Nanobody mutations against a Chitinimonas acyl carrier protein

Target, acyl carrier protein from Chitinimonas: MPSLHDFSGKLLGFISRSFLDGDKQLTVETPLMELNILDSVSVFDIVDFISTEYRIRIPLEEIHPANFHSVVRLEELIFRLADGESGK

Starting nanobody, numbered sequentially along the chain: QVKLQESGGGLVQPGESLTLSCAVSVRLGSRVHYGWYRQAPGKQREMVASITSGGTTDYLDSVKGRFTVSRDNTKNTVKLQMNSLKPEDTAIYYCNALHLSDGVRYDYWGQGTQVTVSS

Structure prediction before any mutation:
Amino acid sequence: MPSLHDFSGKLLGFISRSFLDGDKQLTVETPLMELNILDSVSVFDIVDFISTEYRIRIPLEEIHPANFHSVVRLEELIFRLADGESGK
Amino acid sequence: QVKLQESGGGLVQPGESLTLSCAVSVRLGSRVHYGWYRQAPGKQREMVASITSGGTTDYLDSVKGRFTVSRDNTKNTVKLQMNSLKPEDTAIYYCNALHLSDGVRYDYWGQGTQVTVSS
Repeated sequence: MPSLHDFSGKLLGFISRSFLDGDKQLTVETPLMELNILDSVSVFDIVDFISTEYRIRIPLEEIHPANFHSVVRLEELIFRLADGESGK
Repeated sequence: QVKLQESGGGLVQPGESLTLSCAVSVRLGSRVHYGWYRQAPGKQREMVASITSGGTTDYLDSVKGRFTVSRDNTKNTVKLQMNSLKPEDTAIYYCNALHLSDGVRYDYWGQGTQVTVSS
């Protein structure tokens, strides 16, 4: 299982390969939802990636546009979940 | 200007212990995660230990059980206790702070401290 410190790089790579045909222009701050890089279907590909690679389950109440806005927003969420905190 | 300053490196014999310390020049708040990395000559830098803002730790498999990372937020310090040192642990050790705040990612590195375990 890769380290959480590698999360942003791993996820950028996954998004680039899966949705952007290998384009390397993304940054951790790229507004993925606003640019239509992610939509309601591709969000679940991200959820599956995180579950498979890091064995972290994202609760349904955390699956919303603010958390999927960018890679760094997802990184914030993943660190919070790893510490056992919910997004209350 | 955030500055990370490592100390506590040195030359030791196999089986001995060292404590590395990392002083952080300013308080970064509650959403900071720390890591210790090392780089041996001719090798890529690798994560050795990490500790999240909530205290969750992770370790490279080859150091698990021998190394312990800890943090003291009141003193703005991070420590790496290294027990049962082996020649394979010889490297420059770097402190890292990952600060995640409101959709912005800040990644800070120290200059490194040398650890040498004689063969």

All structures and binding effects here are computed estimates, and none has been tested by experiment.

1. Problem: In the binder's CDR3, V104 grazes target E29, V72 and E76, while R105 lies against target S8, V28, V72 and E75, hydrogen bonding to S8 and forming a salt bridge with E75. How does V104N with R105Y compare with the baseline, initially the starting design? Solution: Predicted binding is far weaker, and the baseline stays. The variant cannot be placed reliably. Tyrosine has no positive charge to offer E75, a plausible cause, though V104N may contribute.

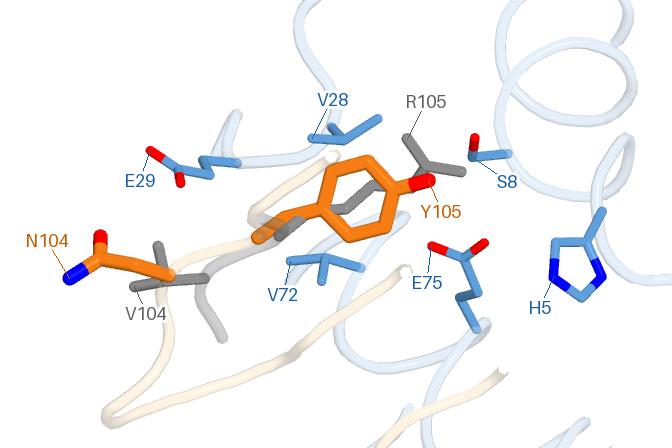
R105Y and V104N overlaid on the earlier pose near target S8, V28, V72 and E75, with old side chains gray, new ones orange and target residues blue. Dashes in these pictures mark polar contacts in a single prediction; only those that persist from model to model count as bonds in the text.

2. Problem: The binder's G54, in CDR2, hydrogen bonds through its backbone to target D83. What does G54L do? Solution: It underperforms badly in silico and is dropped. No dependable binding geometry emerges. Glycine fits tight spaces and adopts backbone angles that leucine resists, and this loop may need either property.

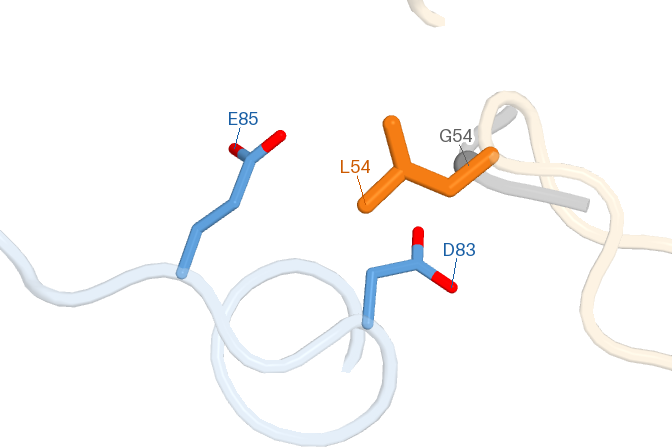
G54L overlaid on the earlier pose near target D83 and E85.

3. Problem: The binder's L100, in CDR3, rests against E75, E76 and F79 on a target helix. How does L100V fare? Solution: Predicted binding is weaker, so leucine stays. The modelled complex is too uncertain to assign contacts, but valine, one carbon smaller, may cover this stretch of helix less well.

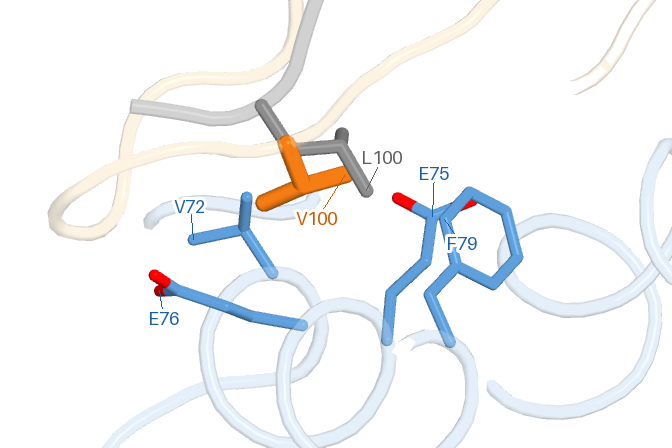
L100V with target V72, E75, E76 and F79.

4. Problem: The binder's R31, in CDR1, has no lasting contact, and its S50, in CDR2, only brushes target S3 and H5. What follows from R31K with S50E? Solution: The pair outperforms in silico and becomes the baseline. K31 remains unengaged, but E50 hydrogen bonds to target S3 and the backbone of L4. Carboxylates suit the exposed backbone NH groups at the start of a helix, which may explain the gain, although neither mutation is tried alone.

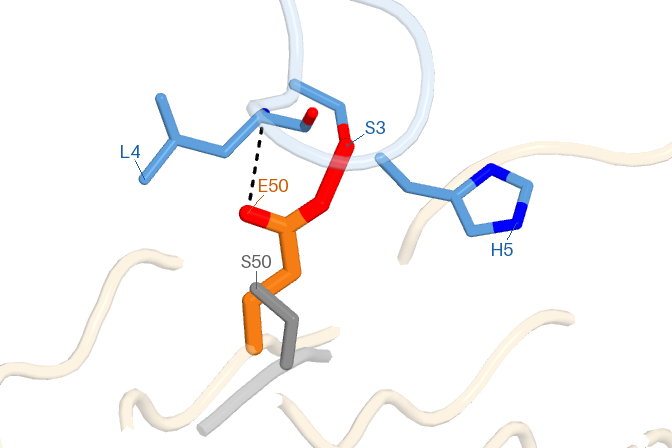
S50E with target S3, L4 and H5.

5. Problem: The binder's H33, in CDR1, sits against target L4 and F79. What is the effect of H33L? Solution: Predicted binding is stronger, and L33 joins the baseline. Leucine keeps those neighbors and adds target H5, while binder K31 forms a salt bridge with target E76. An aliphatic side chain probably suits this largely hydrophobic patch better than a polar ring.

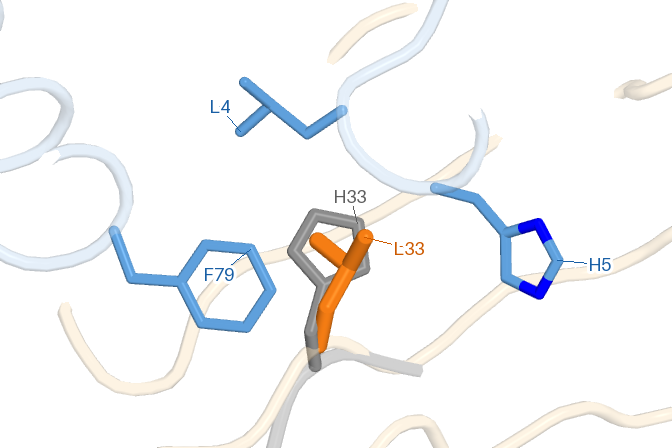
H33L with target L4, H5 and F79.

6. Problem: The binder's L33 now touches target L4, H5 and F79. How does L33F compare? Solution: It underperforms in silico, so leucine remains. Phenylalanine retains L4 and F79 but misses H5, and binder K31 loses its salt bridge. The larger, rigid ring may shift the way the surfaces meet, suggesting that hydrophobicity alone is not enough here.

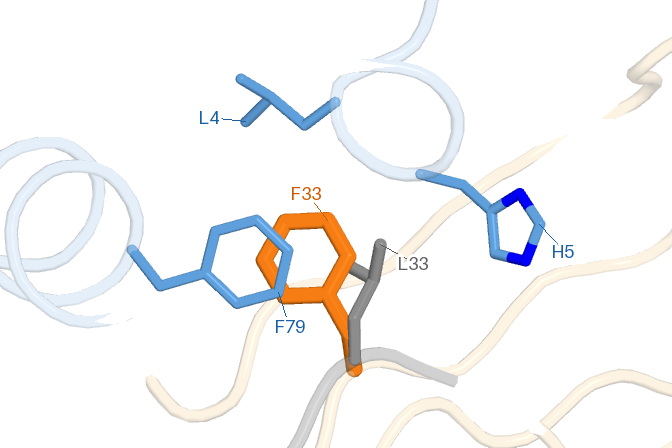
L33F with target L4, H5 and F79.

7. Problem: In the binder's CDR2, E50 touches target S3 and hydrogen bonds to the L4 backbone, while T56 hydrogen bonds to target D83 and S86. What happens with E50S and T56I? Solution: Predicted binding is much weaker, and both are discarded. S50 only skims S3, and I56 leans on target A82 without threonine's hydrogen bonds. Polar contacts disappear at two separate sites, so either mutation could be responsible.

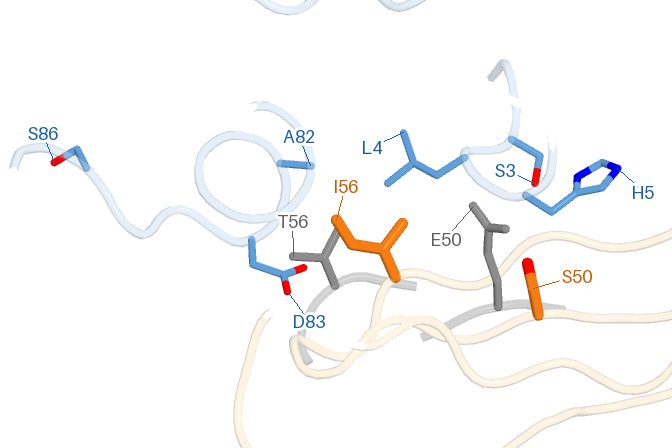
T56I and E50S with target S3, L4, A82, D83 and S86.

8. Problem: The binder's T57, in CDR2, makes no regular contact, and its L100 lies against target E75, E76 and F79. How do T57A and L100I fare? Solution: They outperform in silico and enter the baseline. A57 stays clear of the target, and I100 keeps leucine's partners. Binder K31 gains target F79, R80 and a backbone hydrogen bond to D83, while binder T52, G54 and T56 release D83. A small repositioning may favor CDR1, but neither mutation can claim the credit alone.

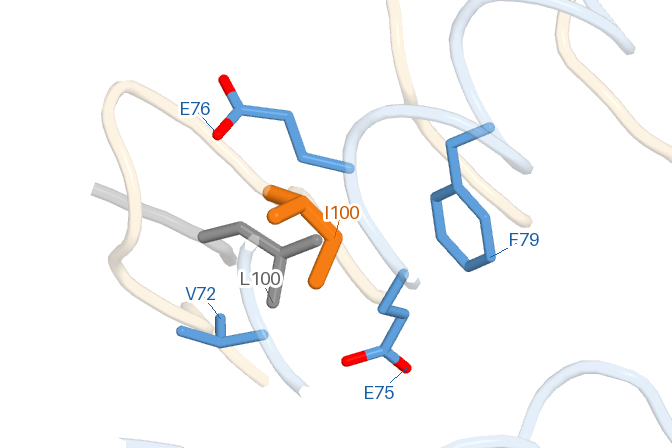
L100I with target V72, E75, E76 and F79.

9. Problem: The binder's S30, in CDR1, lightly touches target D83, and its E50 hydrogen bonds to target S3 and the L4 backbone. What comes of S30D with E50R? Solution: The variant underperforms by a wide margin in silico, leaving the baseline unchanged. Its position on the target is unresolved. Arginine cannot accept the backbone hydrogen bond as glutamate does, and D30 could be repelled by D83; either might disrupt the fit.

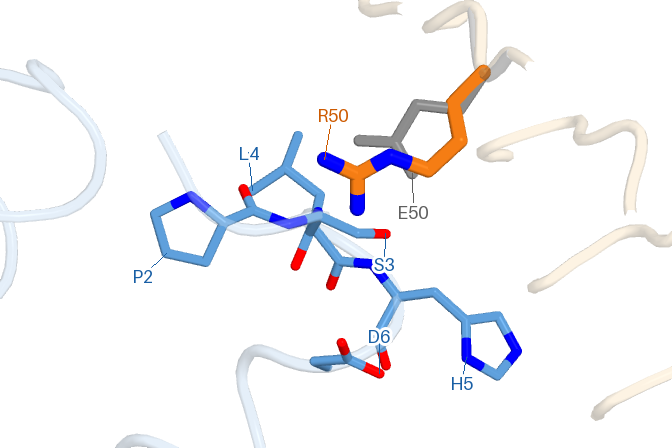
E50R overlaid on the earlier pose near target S3, L4 and H5.

10. Problem: In the binder's CDR1, V32 grazes target F79 and D83, and L33 contacts target L4, H5 and F79. What do V32M and L33T do together? Solution: Predicted binding is far weaker, and neither is kept. M32 finds no consistent partner, T33 retains only F79, and binder K31 loses target E76 and F79. Small, polar threonine may cover the hydrophobic patch poorly, though methionine could also disturb the loop.

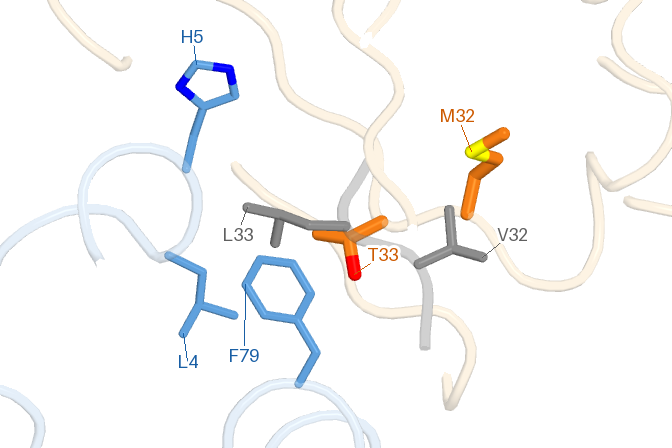
L33T and V32M with target L4, H5 and F79.

11. Problem: The binder's K31 runs along target E76, F79 and R80, with a salt bridge to E76 and a backbone hydrogen bond to D83. How does K31L compare? Solution: It underperforms in silico, so lysine stays. Leucine makes only glancing contact with E76, F79 and R80. This single mutation suggests that the site rewards lysine's combination of a long hydrocarbon stem and a positive tip.

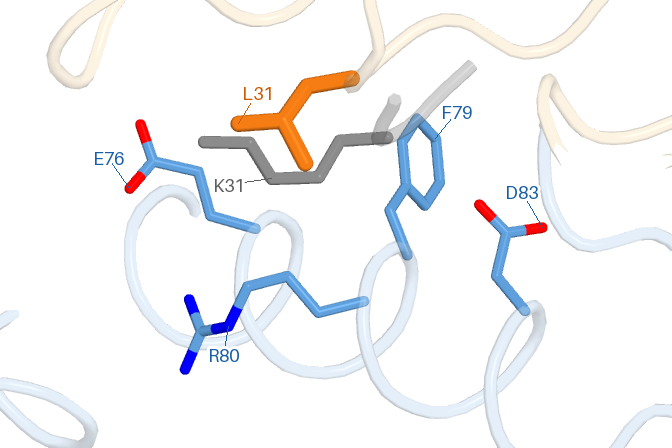
K31L with target E76, F79, R80 and D83.

12. Problem: The binder's E50 hydrogen bonds to target S3 and the L4 backbone, and its L98, in CDR3, rests against target H5 and F79. What is the result of E50L with L98I? Solution: Predicted binding is much weaker, and the baseline holds. L50 touches H5 but cannot make glutamate's hydrogen bonds, while I98 keeps only F79. Losing the polar anchor is a likely cost, though the altered shape at 98 may add to it.

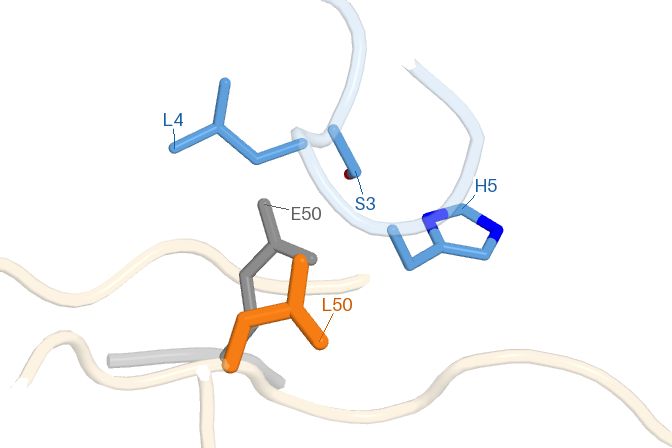
E50L with target S3, L4 and H5.

13. Problem: The binder's D58, in CDR2, just brushes target M1, and its L98 contacts target H5 and F79. How do D58E and L98F fare? Solution: The pair underperforms in silico and is set aside. E58 settles against M1 and F98 adds target E75, but binder K31 loses E76 and F79. The bulkier ring may displace CDR1, although the trial does not separate the mutations. New local contacts can come at a price elsewhere.

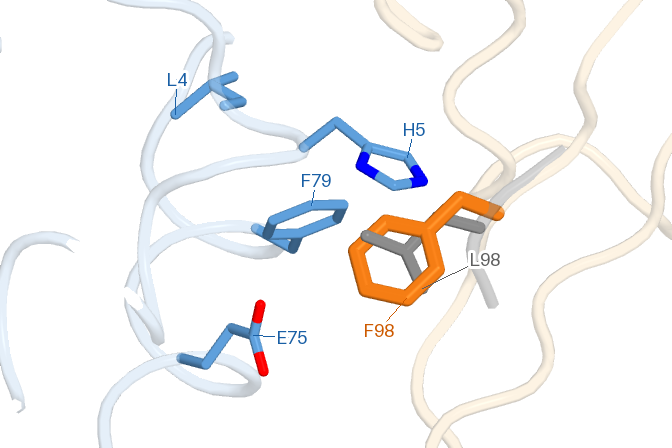
L98F with target L4, H5, E75 and F79.

14. Problem: The binder's L33 touches target L4, H5 and F79, and its I100 touches target E75, E76 and F79. What follows from L33I with I100L? Solution: Predicted binding is far weaker, so both are rejected. I33 misses H5, L100 keeps the same partners, and binder K31 gives up the contacts it gained in trial 8. That fits the idea that I100 helps position CDR1, but the different branching at 33 could matter too.

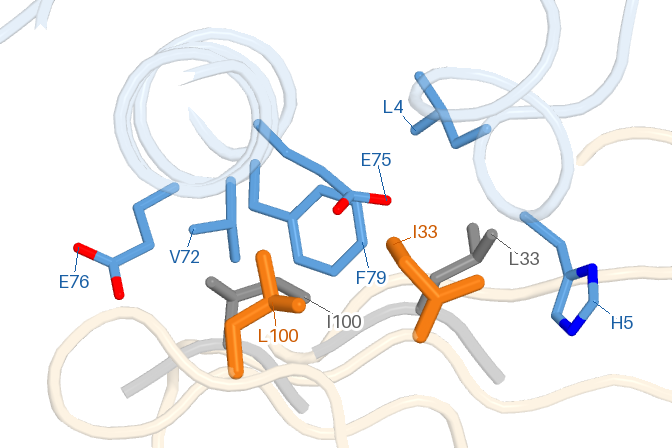
I100L and L33I with target L4, H5, E75, E76 and F79.

15. Problem: The binder's S30 grazes target D83, and its N96, in CDR3, hydrogen bonds to target H5. What happens with S30G and N96S? Solution: They underperform in silico, and the baseline stands. S96 preserves the bond to H5, but G30 falls out of contact, and binder K31 loses its salt bridge and its bond to D83. Glycine may loosen CDR1, though a cost from the shorter residue at 96 remains possible.

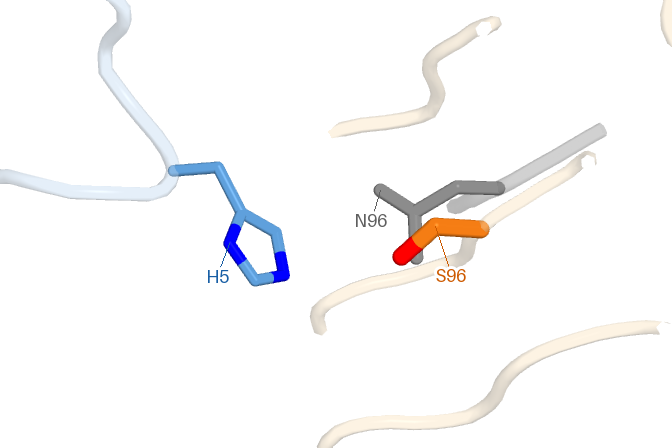
N96S with target H5.

16. Problem: In the binder's CDR3, S101 skims target E76, while R105 hydrogen bonds to target S8, touches V28 and V72, and pairs with the charge of E75. How does S101A with R105K compare? Solution: Predicted binding is weaker, and neither is adopted. A101 still skims E76, and K105 keeps everything except V28. Arginine's broader tip may fill the site better, but the contacts change little, and S101A may share the cost.

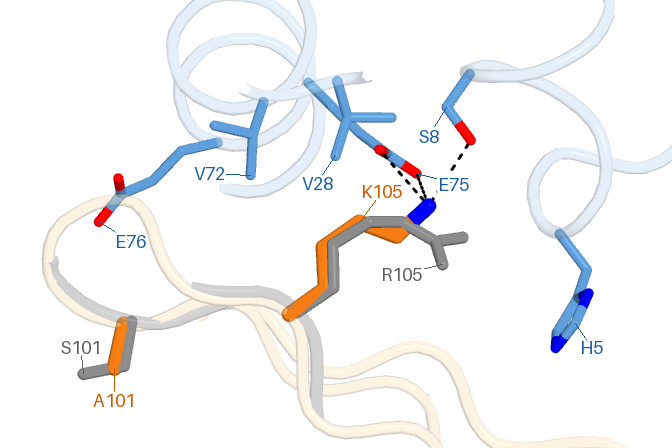
R105K and S101A with target S8, V28, V72, E75 and E76.

17. Problem: The binder's L33 lies against target L4, H5 and F79, while its G55, in CDR2, has no persistent contact. What do L33V and G55L do? Solution: The variant performs about equally in silico, and the baseline is retained. V33 holds L4 and F79 without H5, and L55 stays unengaged. Unless the mutations offset each other, the H5 contact at 33 is dispensable, so its loss probably does not by itself explain the earlier results there.

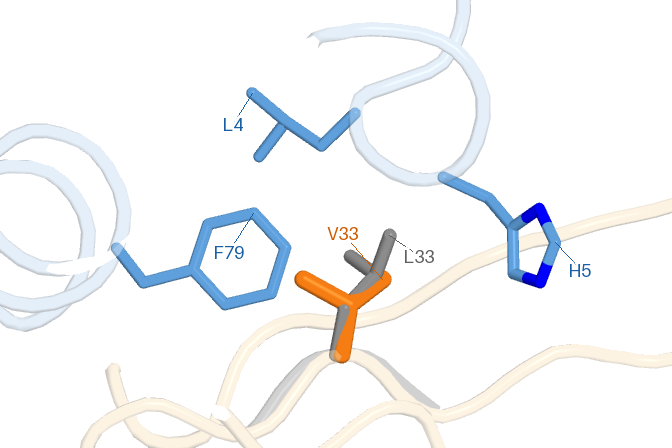
L33V with target L4, H5 and F79.

18. Problem: The binder's T56 no longer makes a stable contact, and its I100 rests against target E75, E76 and F79. What is the effect of T56N with I100W? Solution: The pair underperforms heavily in silico and is dropped. N56 hydrogen bonds to the target's A82 backbone, and W100 adds a hydrogen bond to E75, yet binder K31 loses target E76, F79 and R80. Tryptophan may crowd lysine off the helix, although its effect is not isolated.

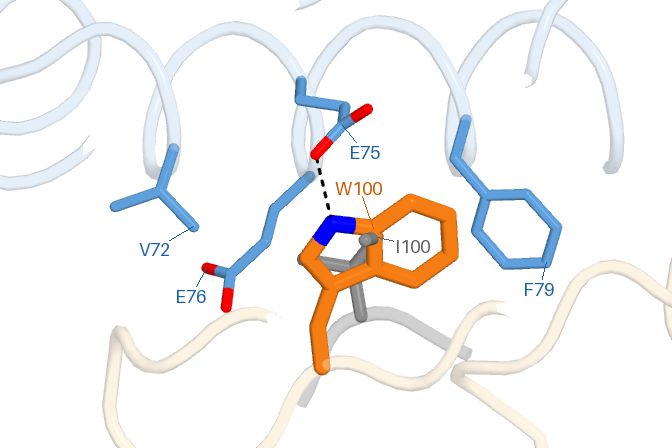
I100W with target V72, E75, E76 and F79.

19. Problem: The binder's D107, in CDR3, hydrogen bonds to target H5. How does D107Y fare? Solution: Predicted binding is much weaker, so aspartate stays. Tyrosine forms no lasting contact, binder E50 shifts from target S3 toward H5, and binder K31 loses F79 and D83. A compact carboxylate beside the histidine appears to help align the wider interface.

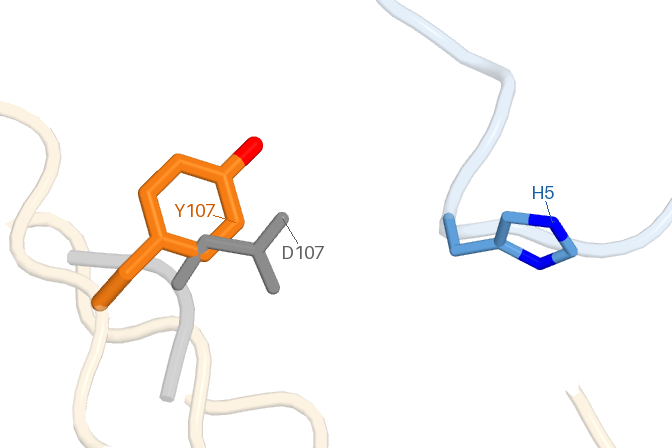
D107Y with target H5.

The best design overall comes from trial 8. It carries R31K, H33L, S50E, T57A and L100I, has a confidently modelled interface, and far outperforms the starting nanobody in silico.

Final nanobody: QVKLQESGGGLVQPGESLTLSCAVSVRLGSKVLYGWYRQAPGKQREMVAEITSGGTADYLDSVKGRFTVSRDNTKNTVKLQMNSLKPEDTAIYYCNALHISDGVRYDYWGQGTQVTVSS

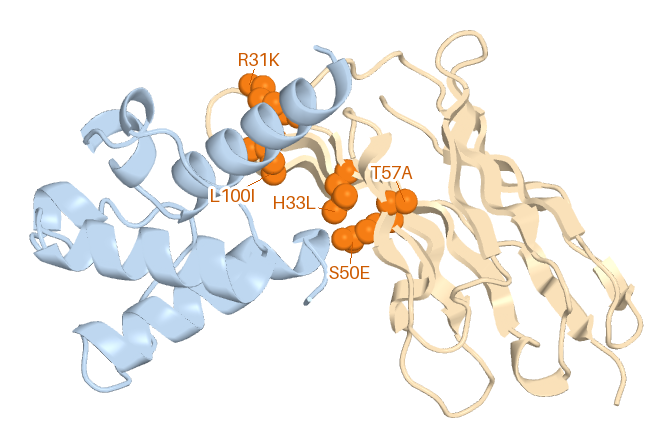
The final complex, with the target pale blue, the binder pale orange and side chains that differ from the start as orange spheres.

The predictions favor a binder with medium-sized aliphatic side chains around target F79. Leucine at binder position 33 also covers target L4 and H5, with valine apparently tolerated. Leucine at 98 spans H5 and F79, and isoleucine at 100 lies along E75, E76 and F79.

Around this core, the predictions favor matched charges and hydrogen bonds. Binder K31 pairs with target E76, R105 with E75, and D102 with R73. Binder E50 holds target S3 and the L4 backbone, while binder N96 and D107 hydrogen bond to target H5, and S53 to D83.

The predictions argue against leucine at binder positions 31 and 54, valine at 100, phenylalanine at 33 and tyrosine at 107. On the less direct evidence of paired mutations, they also discourage replacing E50 or R105, placing threonine or isoleucine at 33, and putting aromatic rings at 98 or 100. Above all, they favor side chains that fit their own site while leaving the binder's other anchors, especially K31 and E50, in place.